# Mutating a nanobody against a MoaD/ThiS family protein

The target is a MoaD/ThiS family protein from Heimdallarchaeum, or possibly one domain of it.

Target sequence: MNIKEYAALQILFHPSIPISQKKMEKRVKKGLTIGQALIETLKENEEAFNYLVKNEKIRPGFLILNNKIELKTTGKLESKIEGDLTIRIIPISHGG

Starting nanobody (VHH): EVQLVESGGGLVQAGGSLRLSCVASGIPIEELILAWYRQPPGNERDWVATIFREYLLYADSVKGRFTVSRDNAKNTLYLQMNSLEPEDTATYYCWDDFTNIWGQGTLVTVSS

Backbone model:
Amino acid sequence: MNIKEYAALQILFHPSIPISQKKMEKRVKKGLTIGQALIETLKENEEAFNYLVKNEKIRPGFLILNNKIELKTTGKLESKIEGDLTIRIIPISHGG
Amino acid sequence: EVQLVESGGGLVQAGGSLRLSCVASGIPIEELILAWYRQPPGNERDWVATIFREYLLYADSVKGRFTVSRDNAKNTLYLQMNSLEPEDTATYYCWDDFTNIWGQGTLVTVSS
Repeated sequence: MNIKEYAALQILFHPSIPISQKKMEKRVKKGLTIGQALIETLKENEEAFNYLVKNEKIRPGFLILNNKIELKTTGKLESKIEGDLTIRIIPISHGG
Repeated sequence: EVQLVESGGGLVQAGGSLRLSCVASGIPIEELILAWYRQPPGNERDWVATIFREYLLYADSVKGRFTVSRDNAKNTLYLQMNSLEPEDTATYYCWDDFTNIWGQGTLVTVSS
């Protein structure tokens, strides 16, 4: 694998999300948007994909954080991947 | 560096209340994803509650009985535990998601 062409994407699911695997990792090609890479990675876990994704987008009701920056509301899901990143997914719309 | 220190644990009768504190040093808590976990004797650590900005999340087993909050001026995270039950007996830990740092824990024992 050519490290210059790929970055490590880690997804951490908040414990309240009913997905048995609490962490996913995938090497993704640089130049993908963060949103594209998230969807491609989530597709590898059917439980995660069905719970979190609709119409090739993360469903409403979840924060998508890179460090402390919320990527949906800041438009950052359209940003290109340039290096390794860790994304946290936290539910916010279910009342608990 | 970043440290988290829990306190407030003790022995309480079922139906009682306890308030746990977690004092953070080395980083302001208002920007952190902070959580309480508990480890019942002989069991794995279970998630209890999370606070991030205005968002509050609770495990189903504690919803309606426990309240997480913070005091930014004191850099302190709280867990108010009401209507305690023997199954709430555990060592309670605070955790900072950003640094992945845990406190040392505080023991809560609920007697019937």

The target's site combines strand residues Leu63, Leu65, Arg88, Ile90 and Pro91 with loop residues His14, Pro15, Ser16, Asn67, Lys68, Ile92 and Ser93. Numbering is sequential along each chain and follows no antibody scheme.

All structures and outcomes here are computed, not measured. Mutations are always in the binder, and each design is compared with its parent, the best design so far.

## Tyr55 to Asn

Problem: What does Tyr55 to Asn do in CDR2?

Solution: The design is predicted to bind more tightly and becomes the parent. Tyrosine touches target Leu63 and Ile92. Asparagine keeps Ile92 and hydrogen-bonds to the Pro91 backbone and to Ser93, backbone included, which probably outweighs losing the ring. Binder Leu57 also gains contact with Ser93.

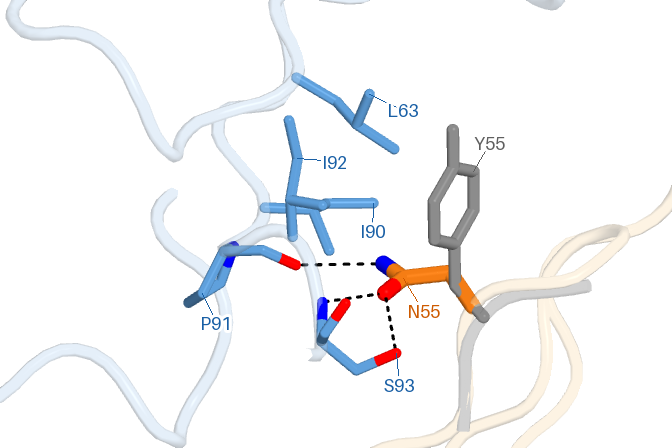
Tyr55 to Asn near target Leu63 and Pro91 to Ser93, with the old side chain gray, the new orange and target residues blue. These views use one predicted model apiece and draw its polar contacts as dashes; a bond that most other predictions lack is treated as absent in the text.

## Glu31 to Asp and Phe52 to Gly

Problem: How do Glu31 to Asp (CDR1) and Phe52 to Gly (CDR2) fare together?

Solution: The pair is predicted to bind far more weakly. No reliable pose emerges. In the parent, Glu31 touches target Lys68 and Phe52 covers Leu63 and Leu65. Glycine may leave those leucines bare, but neither mutation is isolated.

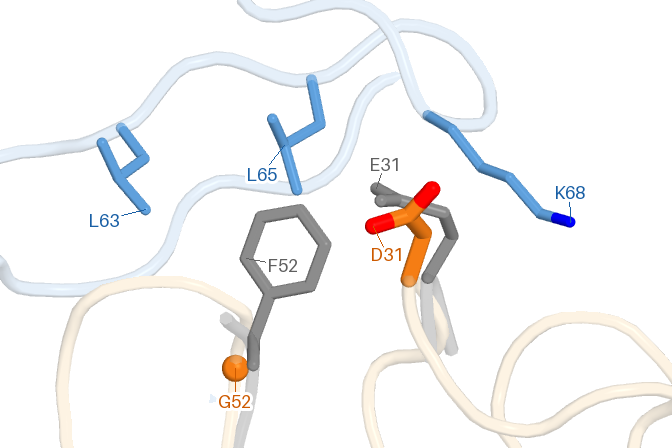
Glu31 to Asp and Phe52 to Gly near target Leu63, Leu65 and Lys68.

## Ile33 to Met and Thr50 to Lys

Problem: What follows from Ile33 to Met (CDR1) with Thr50 to Lys (CDR2)?

Solution: The nanobody is predicted to bind far more weakly. Its pose changes, and residue 33 moves from target Ile90 to Pro15. Thr50 hydrogen-bonds to target His14, whereas lysine finds no lasting partner. Either mutation could be responsible.

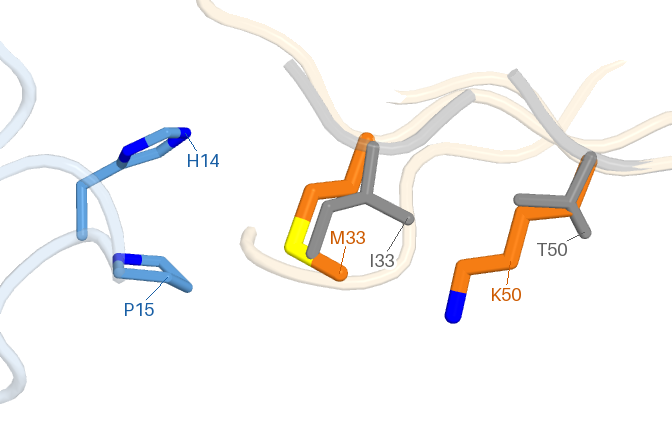
Ile33 to Met and Thr50 to Lys near target His14 and Pro15.

## Leu57 to Ile

Problem: Does Leu57 to Ile matter in CDR2?

Solution: This isomer is predicted to bind more weakly. It keeps target His14 and Pro91 but loses Ser93, although binder Glu31 gains a backbone hydrogen bond with Lys68. Branching nearer the backbone may fit less well.

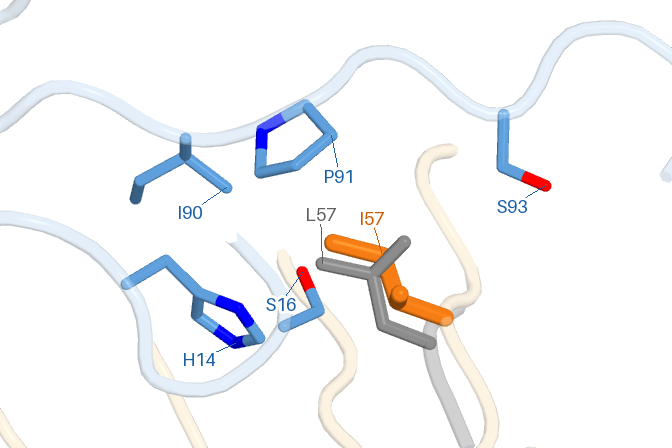
Leu57 to Ile near target His14, Pro91 and Ser93.

## Leu57 to Val

Problem: What about Leu57 to Val?

Solution: With valine, the design is predicted to bind far more weakly. Its placement is uncertain. The shorter side chain probably cannot span target His14, Pro91 and Ser93 as leucine does.

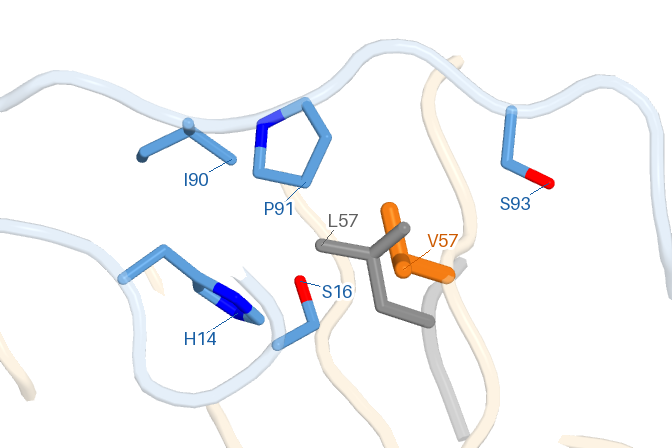
Leu57 to Val near target His14, Pro91 and Ser93.

## Glu54 to Gln

Problem: What does Glu54 to Gln do in CDR2?

Solution: Predicted binding is about unchanged, and the parent stays. Glutamate has no persistent target contact and glutamine only grazes Ser93, so the charge seems unimportant.

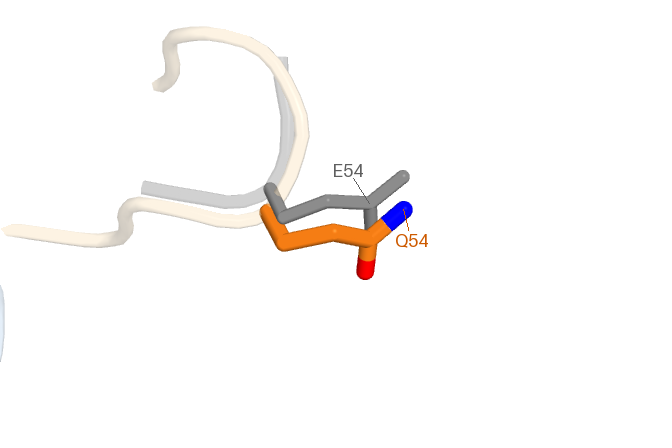
Close-up of Glu54 to Gln.

## Phe98 to Val

Problem: How does Phe98 to Val fare in CDR3?

Solution: The mutant is predicted to bind more weakly. Phenylalanine rests against target Asn67 and Lys68, while valine merely brushes Arg88, apparently lacking the reach.

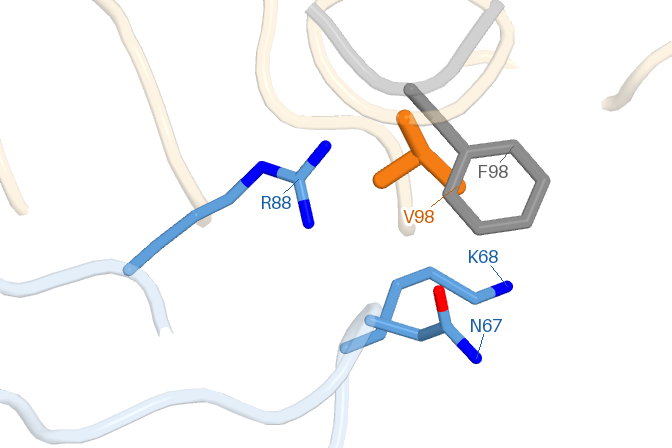
Phe98 to Val near target Asn67, Lys68 and Arg88.

## Leu57 to His

Problem: What is the effect of Leu57 to His?

Solution: This design is predicted to bind far more weakly. Histidine keeps target His14 and Pro91 and hydrogen-bonds to the Pro91 backbone, but loses Ser93. Binder Leu56 gains contact with target Gly95, while binder Asn55 loses its own Pro91 bond, suggesting that the polar ring competes with it.

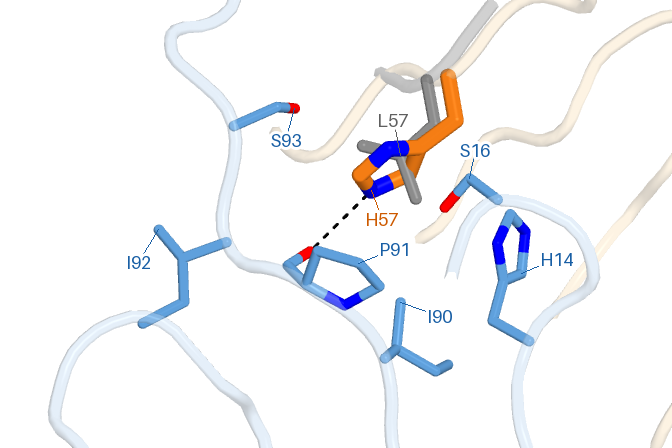
Leu57 to His near target His14, Pro91 and Ser93.

## Ile33 to Phe

Problem: What comes of Ile33 to Phe?

Solution: The design is predicted to bind about as tightly, so the parent remains. The ring keeps target Ile90 and adds Arg88, suggesting room for more hydrophobic bulk.

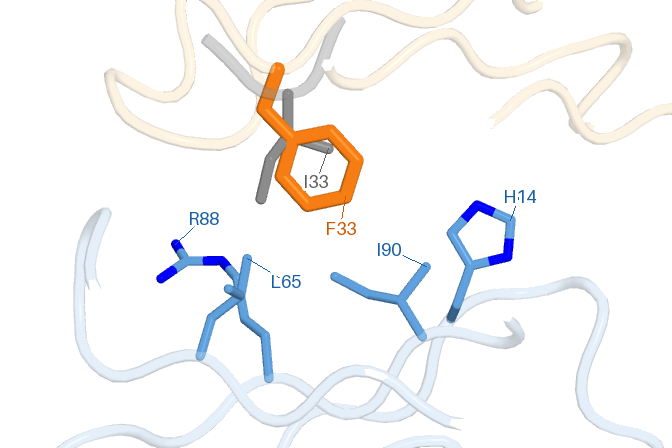
Ile33 to Phe near target Arg88 and Ile90.

## Thr50 to Ile

Problem: How does Thr50 to Ile fare?

Solution: It is predicted to bind far more weakly. No dependable complex forms in the model. Isoleucine is bulkier and lacks threonine's hydroxyl, the likely partner for target His14.

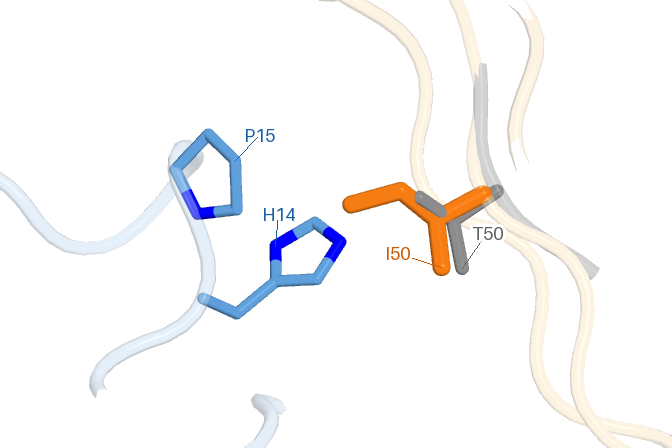
Thr50 to Ile near target His14 and Pro15.

## Leu32 to Phe

Problem: What does Leu32 to Phe do in CDR1?

Solution: Predicted binding hardly moves, and the parent stands. Leucine skims target Lys68 and phenylalanine lies against it, but this flexible side chain seems to offer little extra grip.

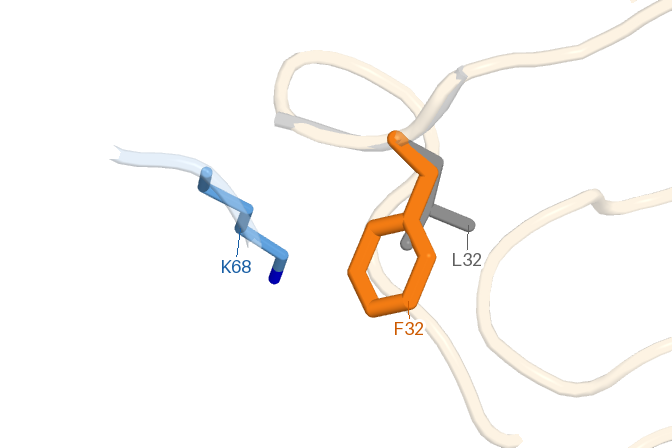
Leu32 to Phe near target Lys68.

## Leu57 to Asp

Problem: What follows from Leu57 to Asp?

Solution: The nanobody is predicted to bind far more weakly. Its pose is unresolved. Putting a charge where leucine meets target His14, Pro91 and Ser93 probably costs both hydration and hydrophobic contact.

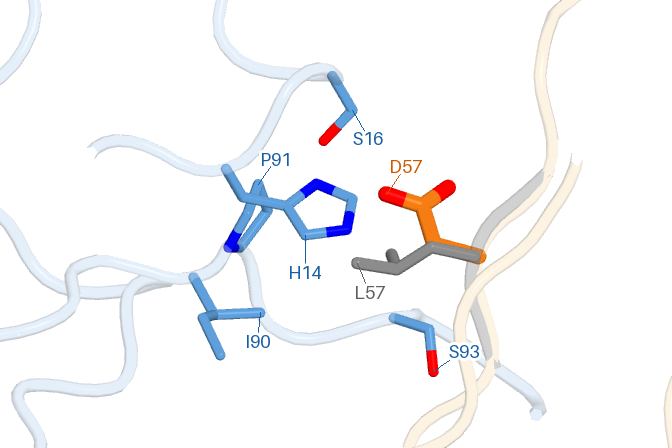
Leu57 to Asp near target His14, Pro91 and Ser93.

## Ile33 to Arg

Problem: What is the effect of Ile33 to Arg?

Solution: With arginine, the design is predicted to bind far more weakly. No convincing pose appears. A positive charge likely suits neither hydrophobic target Ile90 nor nearby Arg88.

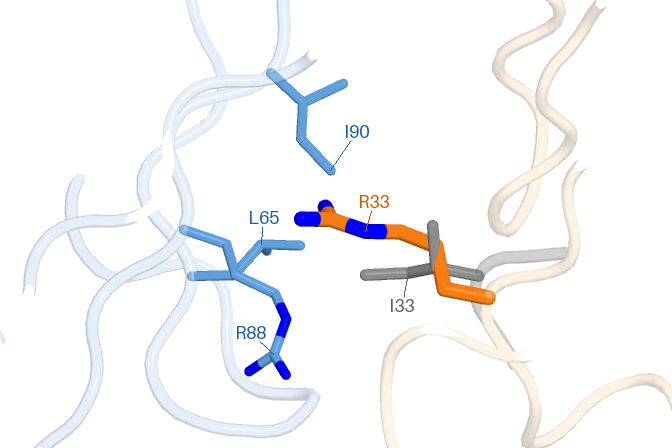
Ile33 to Arg near target Leu65, Arg88 and Ile90.

## Ile33 to Val

Problem: What about Ile33 to Val?

Solution: This mutant is predicted to bind more weakly. Valine still touches target Ile90, and binder Asn55 gains Leu63, so the contacts do not explain the loss. Valine may simply fill less space.

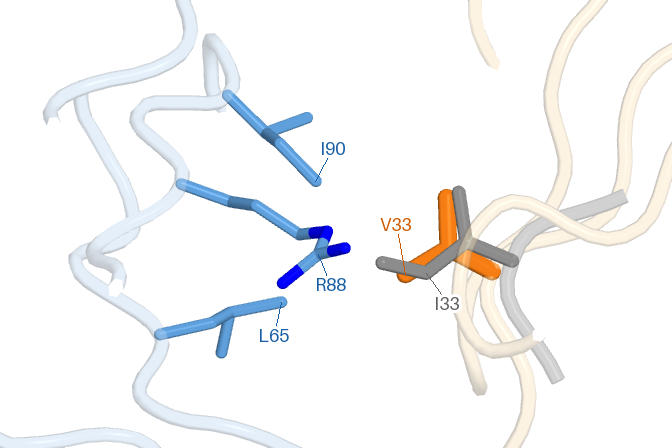
Ile33 to Val near target Leu65, Arg88 and Ile90.

## Asp97 to Tyr

Problem: How does Asp97 to Tyr fare in CDR3?

Solution: The design is predicted to bind far more weakly. Tyrosine touches target Arg88 and Ile90 and makes a backbone hydrogen bond with Arg88, but aspartate's salt bridge to Arg88 disappears, a likely cause. Binder Asn55 also loses its Pro91 bond.

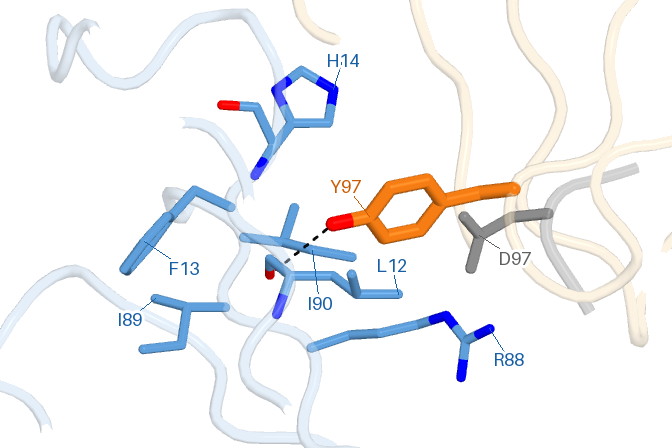
Asp97 to Tyr near target Arg88 and Ile90.

## Asp97 to Glu and Phe98 to Leu

Problem: What do Asp97 to Glu and Phe98 to Leu do together?

Solution: Predicted binding stays about level, and the parent is kept. Glutamate preserves the salt bridge to target Arg88, while leucine retains Asn67 and Lys68 and adds Arg88. Binder Glu31 gains a salt bridge to Lys68. Charge and reach both seem preserved.

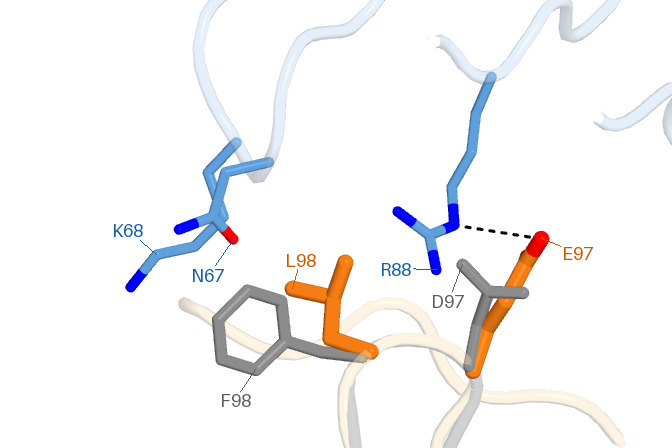
Asp97 to Glu and Phe98 to Leu near target Asn67, Lys68 and Arg88.

## Ile33 to Met and Phe52 to Ile

Problem: What comes of Ile33 to Met with Phe52 to Ile?

Solution: The pair is predicted to bind more tightly and becomes the parent. Methionine keeps target Ile90. Isoleucine only grazes Leu63, Leu65 and Ile90, but binder Asn55 now reaches Leu63 and binder Phe98 reaches Leu65. Removing the ring may let these neighbors settle closer, though neither mutation can be credited alone.

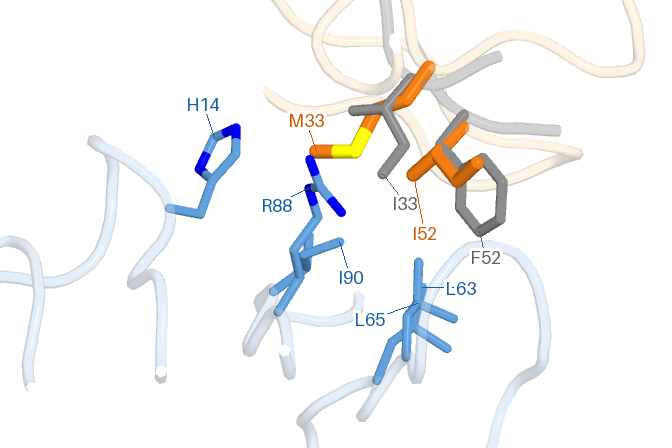
Ile33 to Met and Phe52 to Ile near target Leu63, Leu65 and Ile90.

## Met33 to Thr

Problem: What does Met33 to Thr do?

Solution: It is predicted to bind far more weakly. The model finds no trustworthy pose. Small, polar threonine probably cannot cover target Ile90 as methionine does.

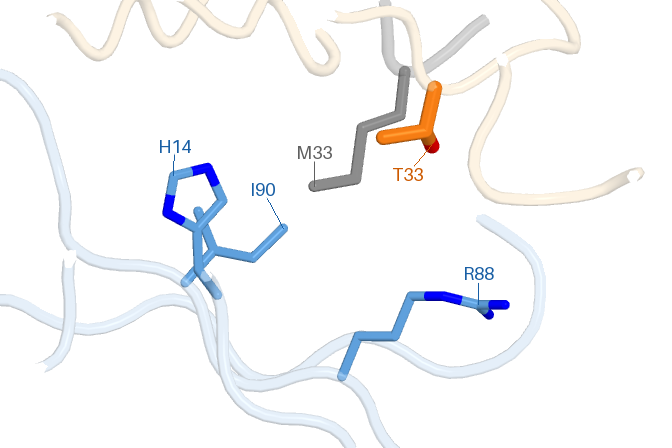
Met33 to Thr near target His14, Arg88 and Ile90.

## What this target wants

The best design carries Tyr55 to Asn, Ile33 to Met and Phe52 to Ile. It is predicted to bind far more tightly than the start, with a confidently modelled interface.

Final sequence: EVQLVESGGGLVQAGGSLRLSCVASGIPIEELMLAWYRQPPGNERDWVATIIRENLLYADSVKGRFTVSRDNAKNTLYLQMNSLEPEDTATYYCWDDFTNIWGQGTLVTVSS

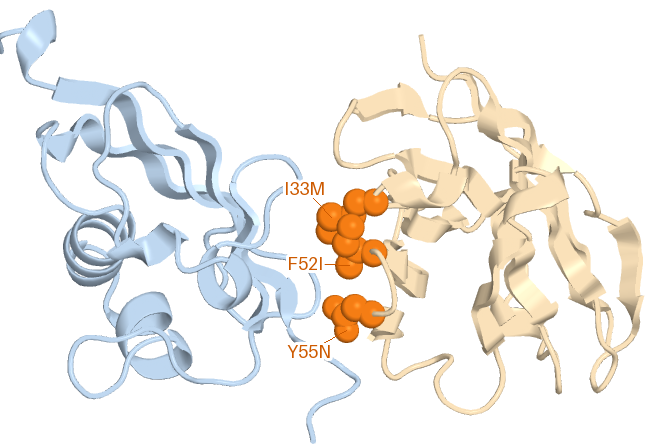
The final complex, with the target pale blue, the binder pale orange and mutated side chains as orange spheres.

The predictions favor a sizeable hydrophobic side chain at binder position 33 against target Ile90, and leucine at 57 against His14, Pro91 and Ser93. At 98, phenylalanine reaches target Leu65, Lys68 and Arg88, and leucine is tolerated alongside Glu97. Isoleucine serves at 52 when paired with Met33. Framework Trp47, never mutated, covers target His14 to Ser16.

The favored polar anchors are binder Thr50 for target His14, Asn55 for Pro91 and Ser93, and an acid at 97 for Arg88. The backbone of binder Leu56 also bonds to Ser93.

The predictions argue against small, polar or charged residues at 33, every tested replacement of Leu57, valine at 98, and giving up the hydroxyl at 50 or the charge at 97.